# Design review: a nanobody against a barstar family protein

The target is a barstar family protein from Prevotella communis.

Target sequence: MASMKNMSEISFVSEFLHPTDSSSYYADILVVDSKDGLFEELNSKLAFPYFGFNWDALWDLYCDFHWIEQRYINIYHQGITQMPFHELSVYLGIVVDSCEERKNYSQHNVHFIFNSNEKDFIMDVIKKKQ

Starting nanobody, numbered sequentially along the chain: QVQLVESGGGLVQAGGSLRLSCAASGRTISFYSSGWFRQAPGKEREFVAVVEAVGSSTDYAHSVKGRFTISRDNAKNTVYLQMNSLKPEDTAVYYCAVSRDLSDESDIRYWGQGTQVTVSS

Predicted starting complex, target first:
């Protein structure tokens, strides 16, 4: 299913490492517990050129990272499961769907990285979106 | 960017039927939930119907349940609202919307310009 292909761009780690690589962009999203907190972190760490602070705006930006010159984009999430379930579900849906939307024509390789201690919960939310 | 254009509104007698269409361009609507809202003169805009992006589940406002049917054709990038057994109180401007989350109307970015439906008694 879509989860199988999209999971190659989603990983779970216990330690967030930034290998030295001039072709890679790294965004470290701090622990967040709300939509607004997530949006503030993403806006700052991904340097959004214009962000309307709503889910539809985030979707558009996640479909095309045109303002980032590096080919590889790594988005580390220190902790996200403290967000209300509905908001977390919407975000993870955007993550998964954006990987599918970019597959055939994006010039970026985007990698969504989550904390391994949140893996089971995040995977359960993603499975239920199917 | 997504652009939405409604069509199919008009004048119809009470008890009649209309089918509204909402043609989307710019981006496929398959990744969005799609919905219809309406605003009668002097009233706040109100929810009418939604079809969810995944699973195609639907929901309706109480006042239209059983009479209106929302549907989506992803191949045509179009959302429909079939309105049967129309009543004068259904008179309103009908708006199409698409969003990753339709439950927060204030956060919805993409709206059509509206199509007038007038139901005469």
């Amino acid at each position: 299913m879509a989860s199988m292909k999209n999971m190659s761009e989603i990983s779970f780690v216990s330690e967030f490492l930034h290998p030295t690589d001039s072709s890679s962009y790294y965004a470290d999203i701090l622990v967040v517990d709300s939509k607004d907190g997530l949006f503030e972190e993403l806006n700052s760490k991904l340097a959004f050129p214009y962000f309307g602070f709503n889910w539809d705006a985030l979707w558009d930006l996640y479909c095309d990272f045109h303002w980032i010159e590096q080919r590889y984009i790594n988005i580390y999430h220190q902790g996200i499961t403290q967000m209300p379930f509905h908001e977390l579900s919407v975000y993870l849906g955007i993550v998964v769907d954006s990987c599918e939307e970019r597959k055939n024509y994006s010039q970026h390789n985007v990698h969504f990285i989550f904390n391994s201690n949140e893996k089971d919960f995040i995977m359960d939310v993603i499975k239920k979106k199917q | 960017q997504v652009q939405l254009v409604e069509s199919g509104g008009g004048l119809v007698q009470a008890g009649g039927s209309l089918r509204l269409s909402c043609a989307a361009s710019g981006r496929t609507i398959s990744f969005y939930s799609s919905g219809w809202f309406r605003q009668a003169p002097g009233k706040e805009r109100e929810f009418v119907a939604v079809v969810e992006a995944v699973g195609s589940s639907t929901d309706y406002a109480h006042s239209v349940k059983g009479r209106f049917t929302i549907s989506r054709d992803n191949a045509k990038n179009t959302v429909y609202l079939q309105m049967n057994s129309l009543k004068p109180e259904d008179t309103a401007v009908y708006y199409c919307a698409v969003s990753r989350d339709l439950s927060d109307e204030s956060d919805i970015r993409y709206w059509g310009q509206g199509t007038q439906v007038t139901v005469s008694s």

All structures and binding effects described here are computed, and none is a laboratory measurement.

## Trial 1: A53R

Modeling suggests that with A53R the binder gains affinity for the target. In the starting design, A53 of CDR2 has no lasting contact with the target, whereas arginine reaches target D97 and forms a salt bridge. Neighboring binder V54 also comes to rest against target K129. The new charge pair is the likely source of the gain. A53R is carried forward into the parent, the best design so far, on which each new trial is built and against which it is judged.

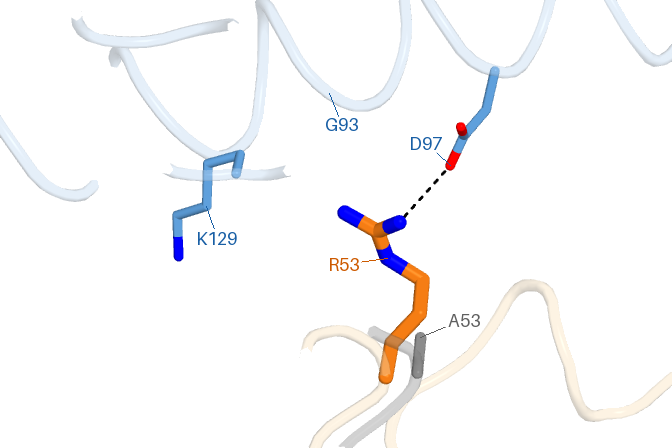
A53R near target G93, D97 and K129, with the old side chain in gray, the new one in orange and target residues in blue. Here and below, any dashes link polar atoms that lie close in one sampled model; the description keeps to bonds found in a majority of the models.

## Trial 2: F31L+Y32P+D107N

Checked in silico, F31L+Y32P+D107N looks like a large downgrade. In the parent's CDR1, F31 lies against target W59, D97 and E101, and Y32 both touches and hydrogen-bonds to W59. In CDR3, D107 pairs with target K35. The variant cannot be placed reliably on the target. Losing the aromatic rings, constraining the backbone with proline and removing a charge could each contribute.

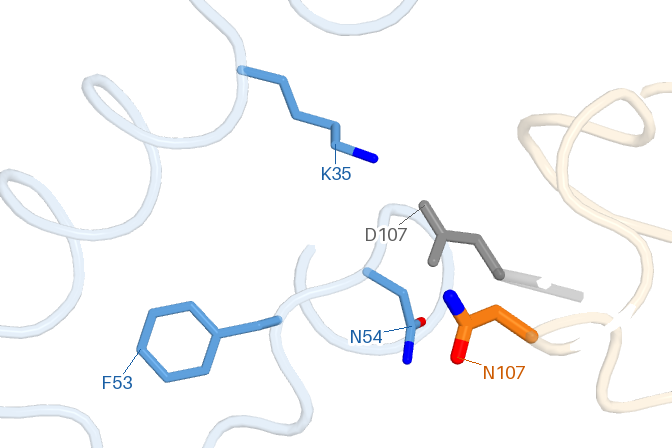
D107N with target K35, F53 and N54.

## Trial 3: R109Y

R109Y is predicted to weaken binding severely. R109 in CDR3 forms a salt bridge with target D60 and sits against target D56, to which it makes a backbone hydrogen bond. Tyrosine leaves no dependable model of the complex. This acidic stretch of helix probably suits a flexible, positive side chain much better than a neutral ring.

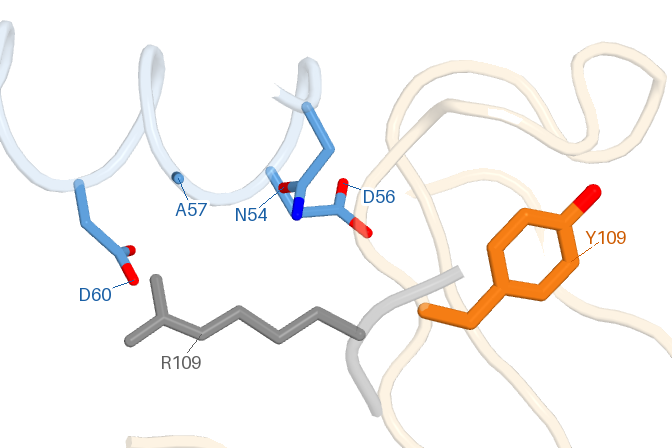
R109Y overlaid on the parent's pose, with target N54, D56, A57 and D60.

## Trial 4: R53K

With R53K in place, the binder is expected to bind about as well as the parent. Lysine keeps the salt bridge from CDR2 to target D97, which suggests that this position needs a positive charge with enough reach and that either side chain can supply it. The parent keeps R53.

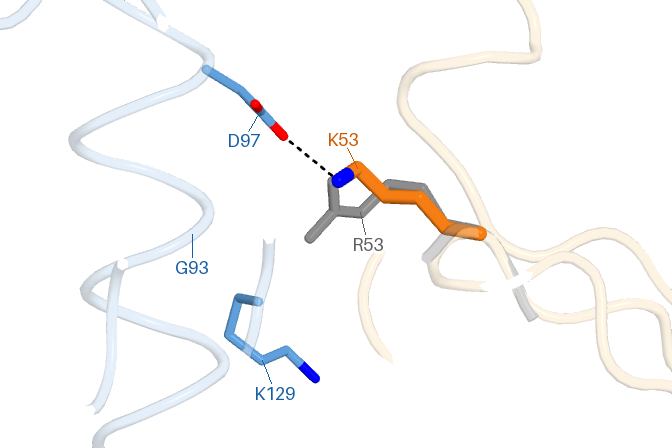
R53K with target G93, D97 and K129.

## Trial 5: R100I+D104P+D107E

For R100I+D104P+D107E, all in CDR3, the computed consequence is weaker binding. Isoleucine at 100 keeps the backbone hydrogen bond to target D56 and nestles among target W55, W59 and I94, but gives up arginine's salt bridge to target D97 and its hydrogen bond to the G93 backbone.

Binder E107 loses the salt bridge to target K35, P104 loses a glancing contact with the same lysine, and binder D101 slips off target V90. The lost charge pairs plausibly outweigh the added nonpolar contact, though no single edit can be blamed.

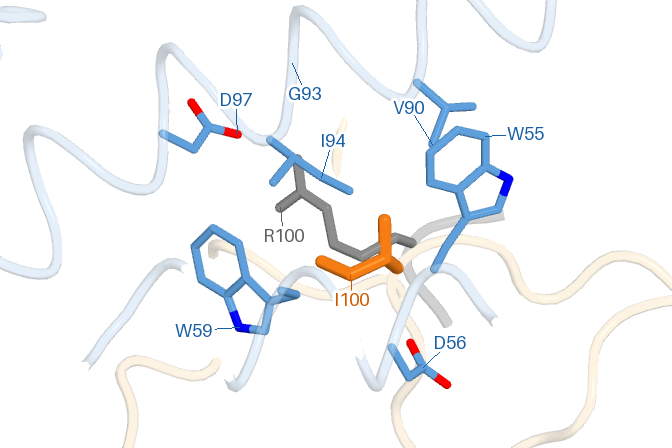
R100I with target W55, D56, W59, V90, G93, I94 and D97.

## Trial 6: F31Y

F31Y improves predicted binding to the target. The CDR1 ring still lies against target W59, D97 and E101, and its new hydroxyl hydrogen-bonds to E101. Tyrosine appears to suit this mixed surface, offering a ring to the tryptophan and a donor to the carboxylate. F31Y joins A53R in the parent.

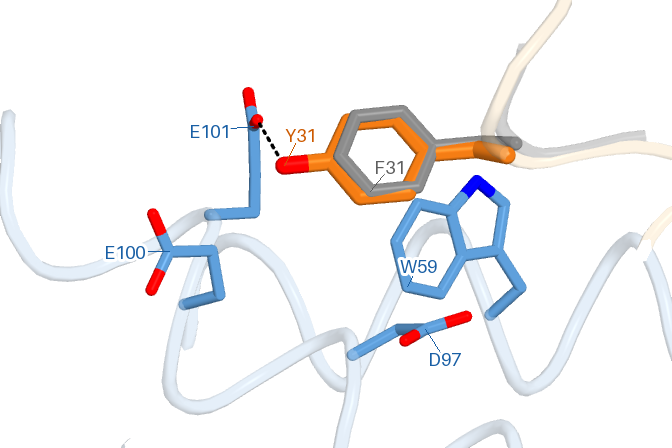
F31Y with target W59, D97, E100 and E101.

## Trial 7: Y32F+S99I+D107N

Modeling suggests that with Y32F+S99I+D107N the binder loses much of its affinity. Each edit removes a polar feature from a contacting residue: in the parent, Y32 hydrogen-bonds to target W59, S99 hydrogen-bonds to target D56, and D107 pairs with target K35. Isoleucine also brings nonpolar bulk next to an acid. No trustworthy bound structure emerges, and the separate costs are unknown.

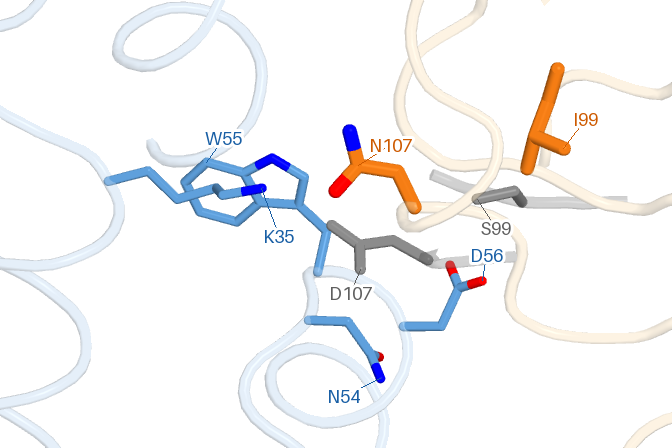
D107N and S99I overlaid on the parent's pose, with target K35, N54, W55 and D56.

## Trial 8: S103G

In silico, S103G looks like a wash. S103 in CDR3 only grazes target H86, and glycine makes no lasting contact. Binder D101 also loses touch with target V90. Neither contact seems to matter much in this parent, which keeps S103.

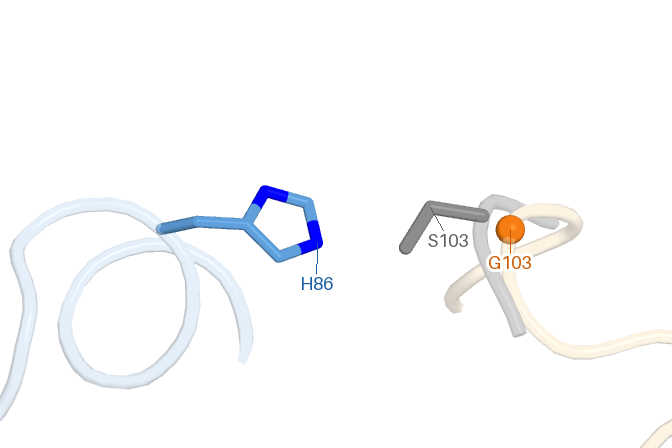
S103G with target H86.

## Trial 9: R27S+V98L+S99F

R27S+V98L+S99F greatly weakens predicted binding. In the parent, R27 of CDR1 runs along target W59 and C63 and forms a salt bridge with D60. In CDR3, V98 brushes target D56 and S99 hydrogen-bonds to it. The variant's position on the target is uncertain. Serine lacks arginine's reach and charge, and phenylalanine may crowd D56, but the effects cannot be separated.

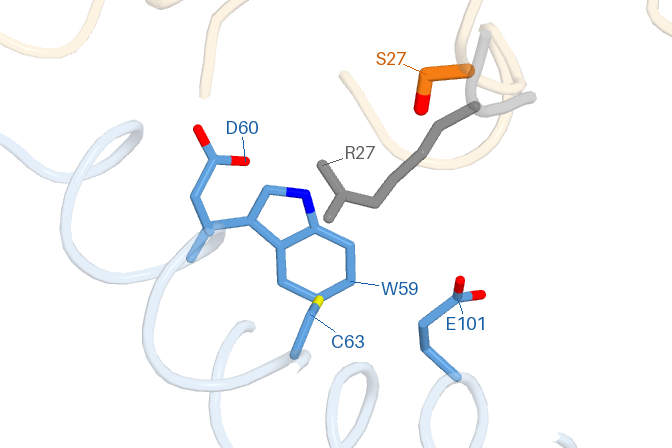
R27S overlaid on the parent's pose, with target W59, D60, C63 and E101.

## Trial 10: Y32D

With Y32D in place, the binder is expected to bind less well. This CDR1 position loses both its packing and its hydrogen bond with target W59, and now holds a negative charge close to target D56. Binder R27 gains a salt bridge to D56 but leaves target W59 and C63. Poorer coverage of the tryptophan, together with charge repulsion, is the likely cost.

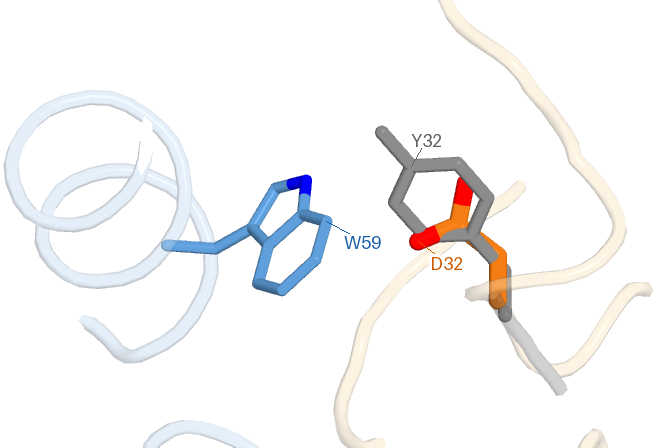
Y32D with target W59.

## Trial 11: Y31A

For Y31A, the computed consequence is that binding worsens. Alanine still touches target W59, but cannot reach target D97 or E101, and the hydrogen bond to E101 disappears. Binder R27 also comes away from W59. Taken with F31Y, this suggests that position 31 benefits from a side chain that spans from the tryptophan to the acids.

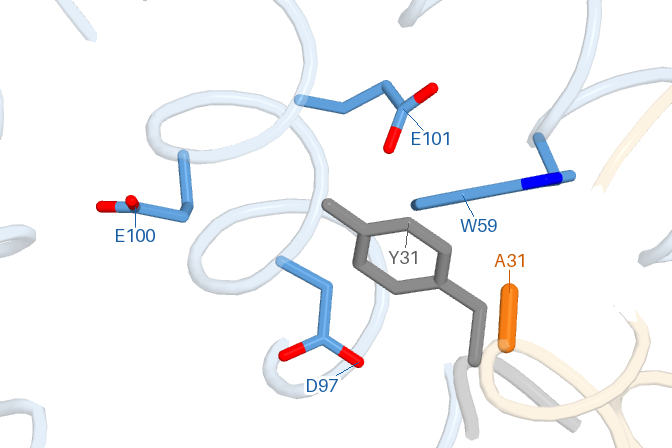
Y31A with target W59, D97, E100 and E101.

## Trial 12: Y32V

Y32V sharply impairs modeled binding. Valine makes no stable contact where tyrosine engages target W59, and the loss spreads: binder R27 leaves target W59 and C63, and binder R109 loses its backbone hydrogen bond to target D56. Since both an acid and a small nonpolar residue fall short, the tyrosine probably supports nearby contacts as well as making its own. The contacts do not fully explain why valine fares worse than aspartate.

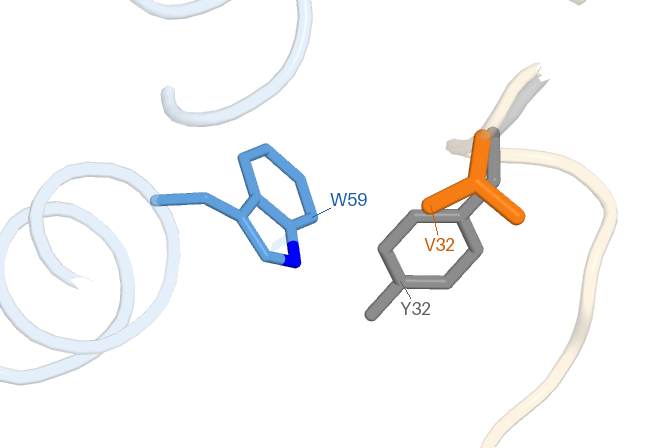
Y32V with target W59.

## Trial 13: D107H

Modeling suggests that with D107H the binder loses affinity. Histidine keeps this CDR3 position against target N54, in a loop, but the salt bridge to target K35 goes, as does the contact between binder D101 and target V90. A small acid seems to fit beside the lysine better than a bulkier, mostly neutral ring.

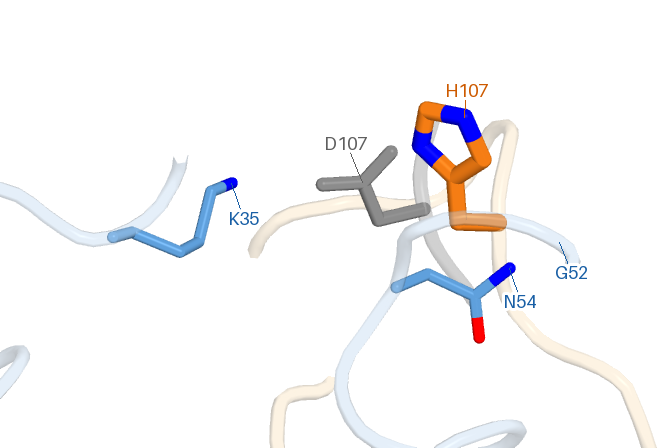
D107H with target K35, G52 and N54.

## Trial 14: S99H+I108Y+Y110R

Checked in silico, S99H+I108Y+Y110R looks like a major downgrade. In the parent's CDR3, S99 hydrogen-bonds to target D56, I108 lightly touches that residue, and Y110 hydrogen-bonds to target D60. The variant settles into no reliable binding mode. New rings may overcrowd D56, and any attraction between binder R110 and the target's acids is not enough to rescue the combination.

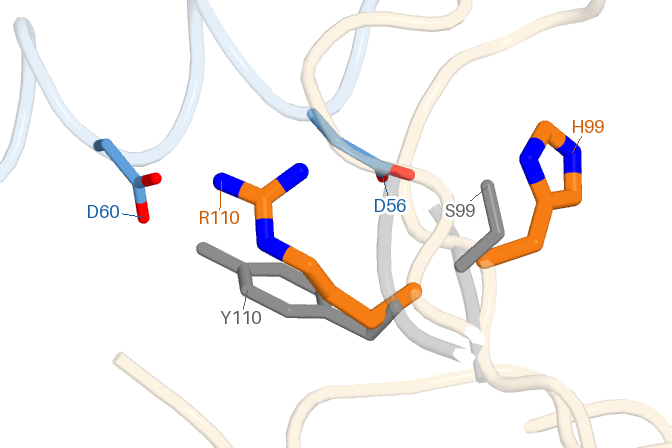
Y110R and S99H overlaid on the parent's pose, with target D56 and D60.

## Trial 15: V54I+S99T+R100K

V54I+S99T+R100K is predicted to improve binding. In CDR2, I54 stays against target K129. In CDR3, T99 keeps the hydrogen bond to target D56. K100 retains the backbone hydrogen bond to D56, the packing with target W59 and I94, and the salt bridge to target D97, though not the hydrogen bond to target G93.

Binder Y110 now lies against target D56 and W59 and hydrogen-bonds to the D56 backbone, while binder D107 loses its salt bridge to target K35. The closer fit of Y110 may explain the gain, but the credit cannot go to any one edit. All three enter the parent.

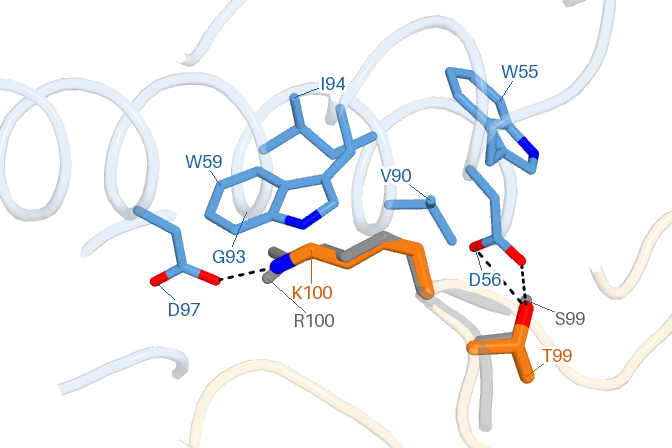
R100K and S99T with target W55, D56, W59, V90, G93, I94 and D97.

## Trial 16: D101T

With D101T in place, the binder is expected to bind far worse. D101 in CDR3 fits against target W55, H86 and V90 and hydrogen-bonds to H86. The threonine variant gives no credible bound arrangement. A carboxylate may be the better partner for the histidine, or threonine's branching may disturb the loop.

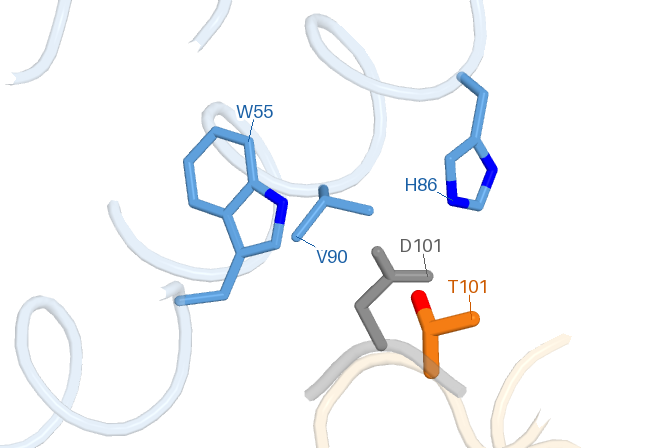
D101T overlaid on the parent's pose, with target W55, H86 and V90.

## Trial 17: S103T+D107P+Y110D

For S103T+D107P+Y110D, the computed consequence is a large loss of binding. In the parent's CDR3, S103 now hydrogen-bonds to target H86, D107 touches target N54, and Y110 covers target D56, W59 and D60. The variant cannot be positioned with any certainty. Replacing the tyrosine with an acid among acids is a plausible cause, but proline could also distort the loop, and S103T cannot be excluded.

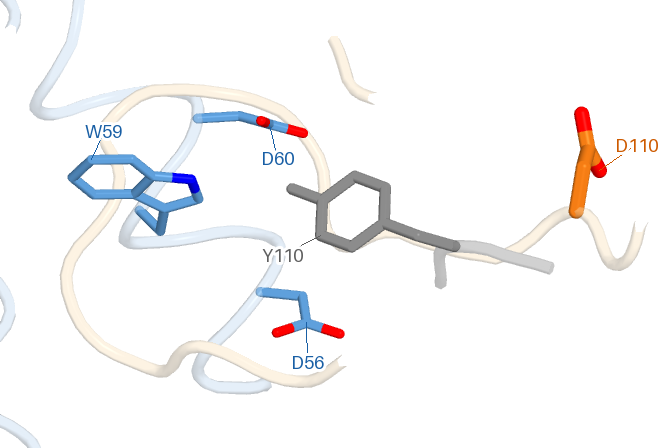
Y110D overlaid on the parent's pose, with target D56, W59 and D60.

## Trial 18: S103H

S103H strongly impairs predicted binding. It replaces the CDR3 serine that hydrogen-bonds to target H86, and no dependable complex results. Glycine is tolerated here, albeit in an earlier parent without that bond, so histidine's bulk may matter more than the missing hydroxyl.

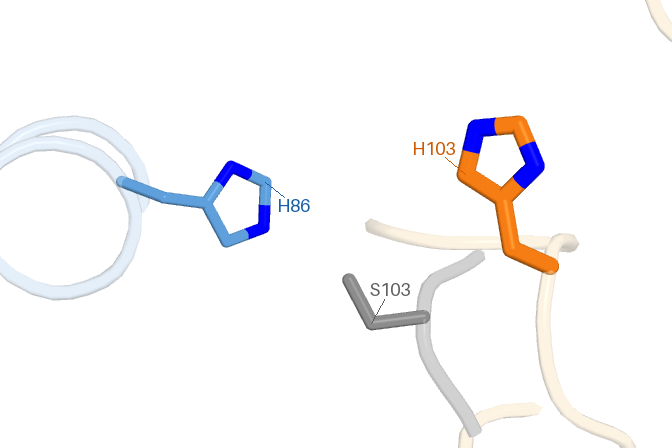
S103H overlaid on the parent's pose, with target H86.

## Final design: F31Y+A53R+V54I+S99T+R100K

The best design comes from trial 15 and is predicted to bind far better than the starting nanobody, with a confidently modeled interface.

Final sequence: QVQLVESGGGLVQAGGSLRLSCAASGRTISYYSSGWFRQAPGKEREFVAVVERIGSSTDYAHSVKGRFTISRDNAKNTVYLQMNSLKPEDTAVYYCAVTKDLSDESDIRYWGQGTQVTVSS

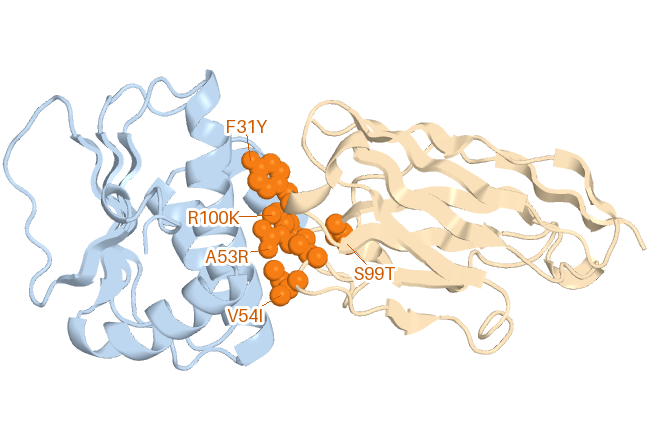
The whole final complex, with the target in pale blue, the binder in pale orange and side chains that differ from the start as orange spheres.

## What this target wants from a binder

The predictions favor a binder that surrounds target W59 with aromatic rings and meets the nearby acids, target D56, D60, D97 and E101, with positive charges and hydrogen-bond donors.

In CDR1 they favor tyrosine at both 31 and 32. Binder R27 pairs with target D60 and E101 in the final model, though it is not tested alone. In CDR2, either arginine or lysine at 53 reaches target D97.

In CDR3, single edits support aspartate at 101 for target H86 and arginine at 109 for target D60. They also favor a small residue at 103 and aspartate over histidine at 107, although the final model does without the salt bridge to target K35. Combined edits, which are weaker evidence, point to a small hydroxyl side chain at 99, a long positive one at 100 and tyrosine at 110.

The predictions disfavor shrinking the rings at binder positions 31 and 32, neutralizing 101 or 109, and placing new acids near target D56 and D60. Large side chains are best avoided at binder position 103, and probably at 99.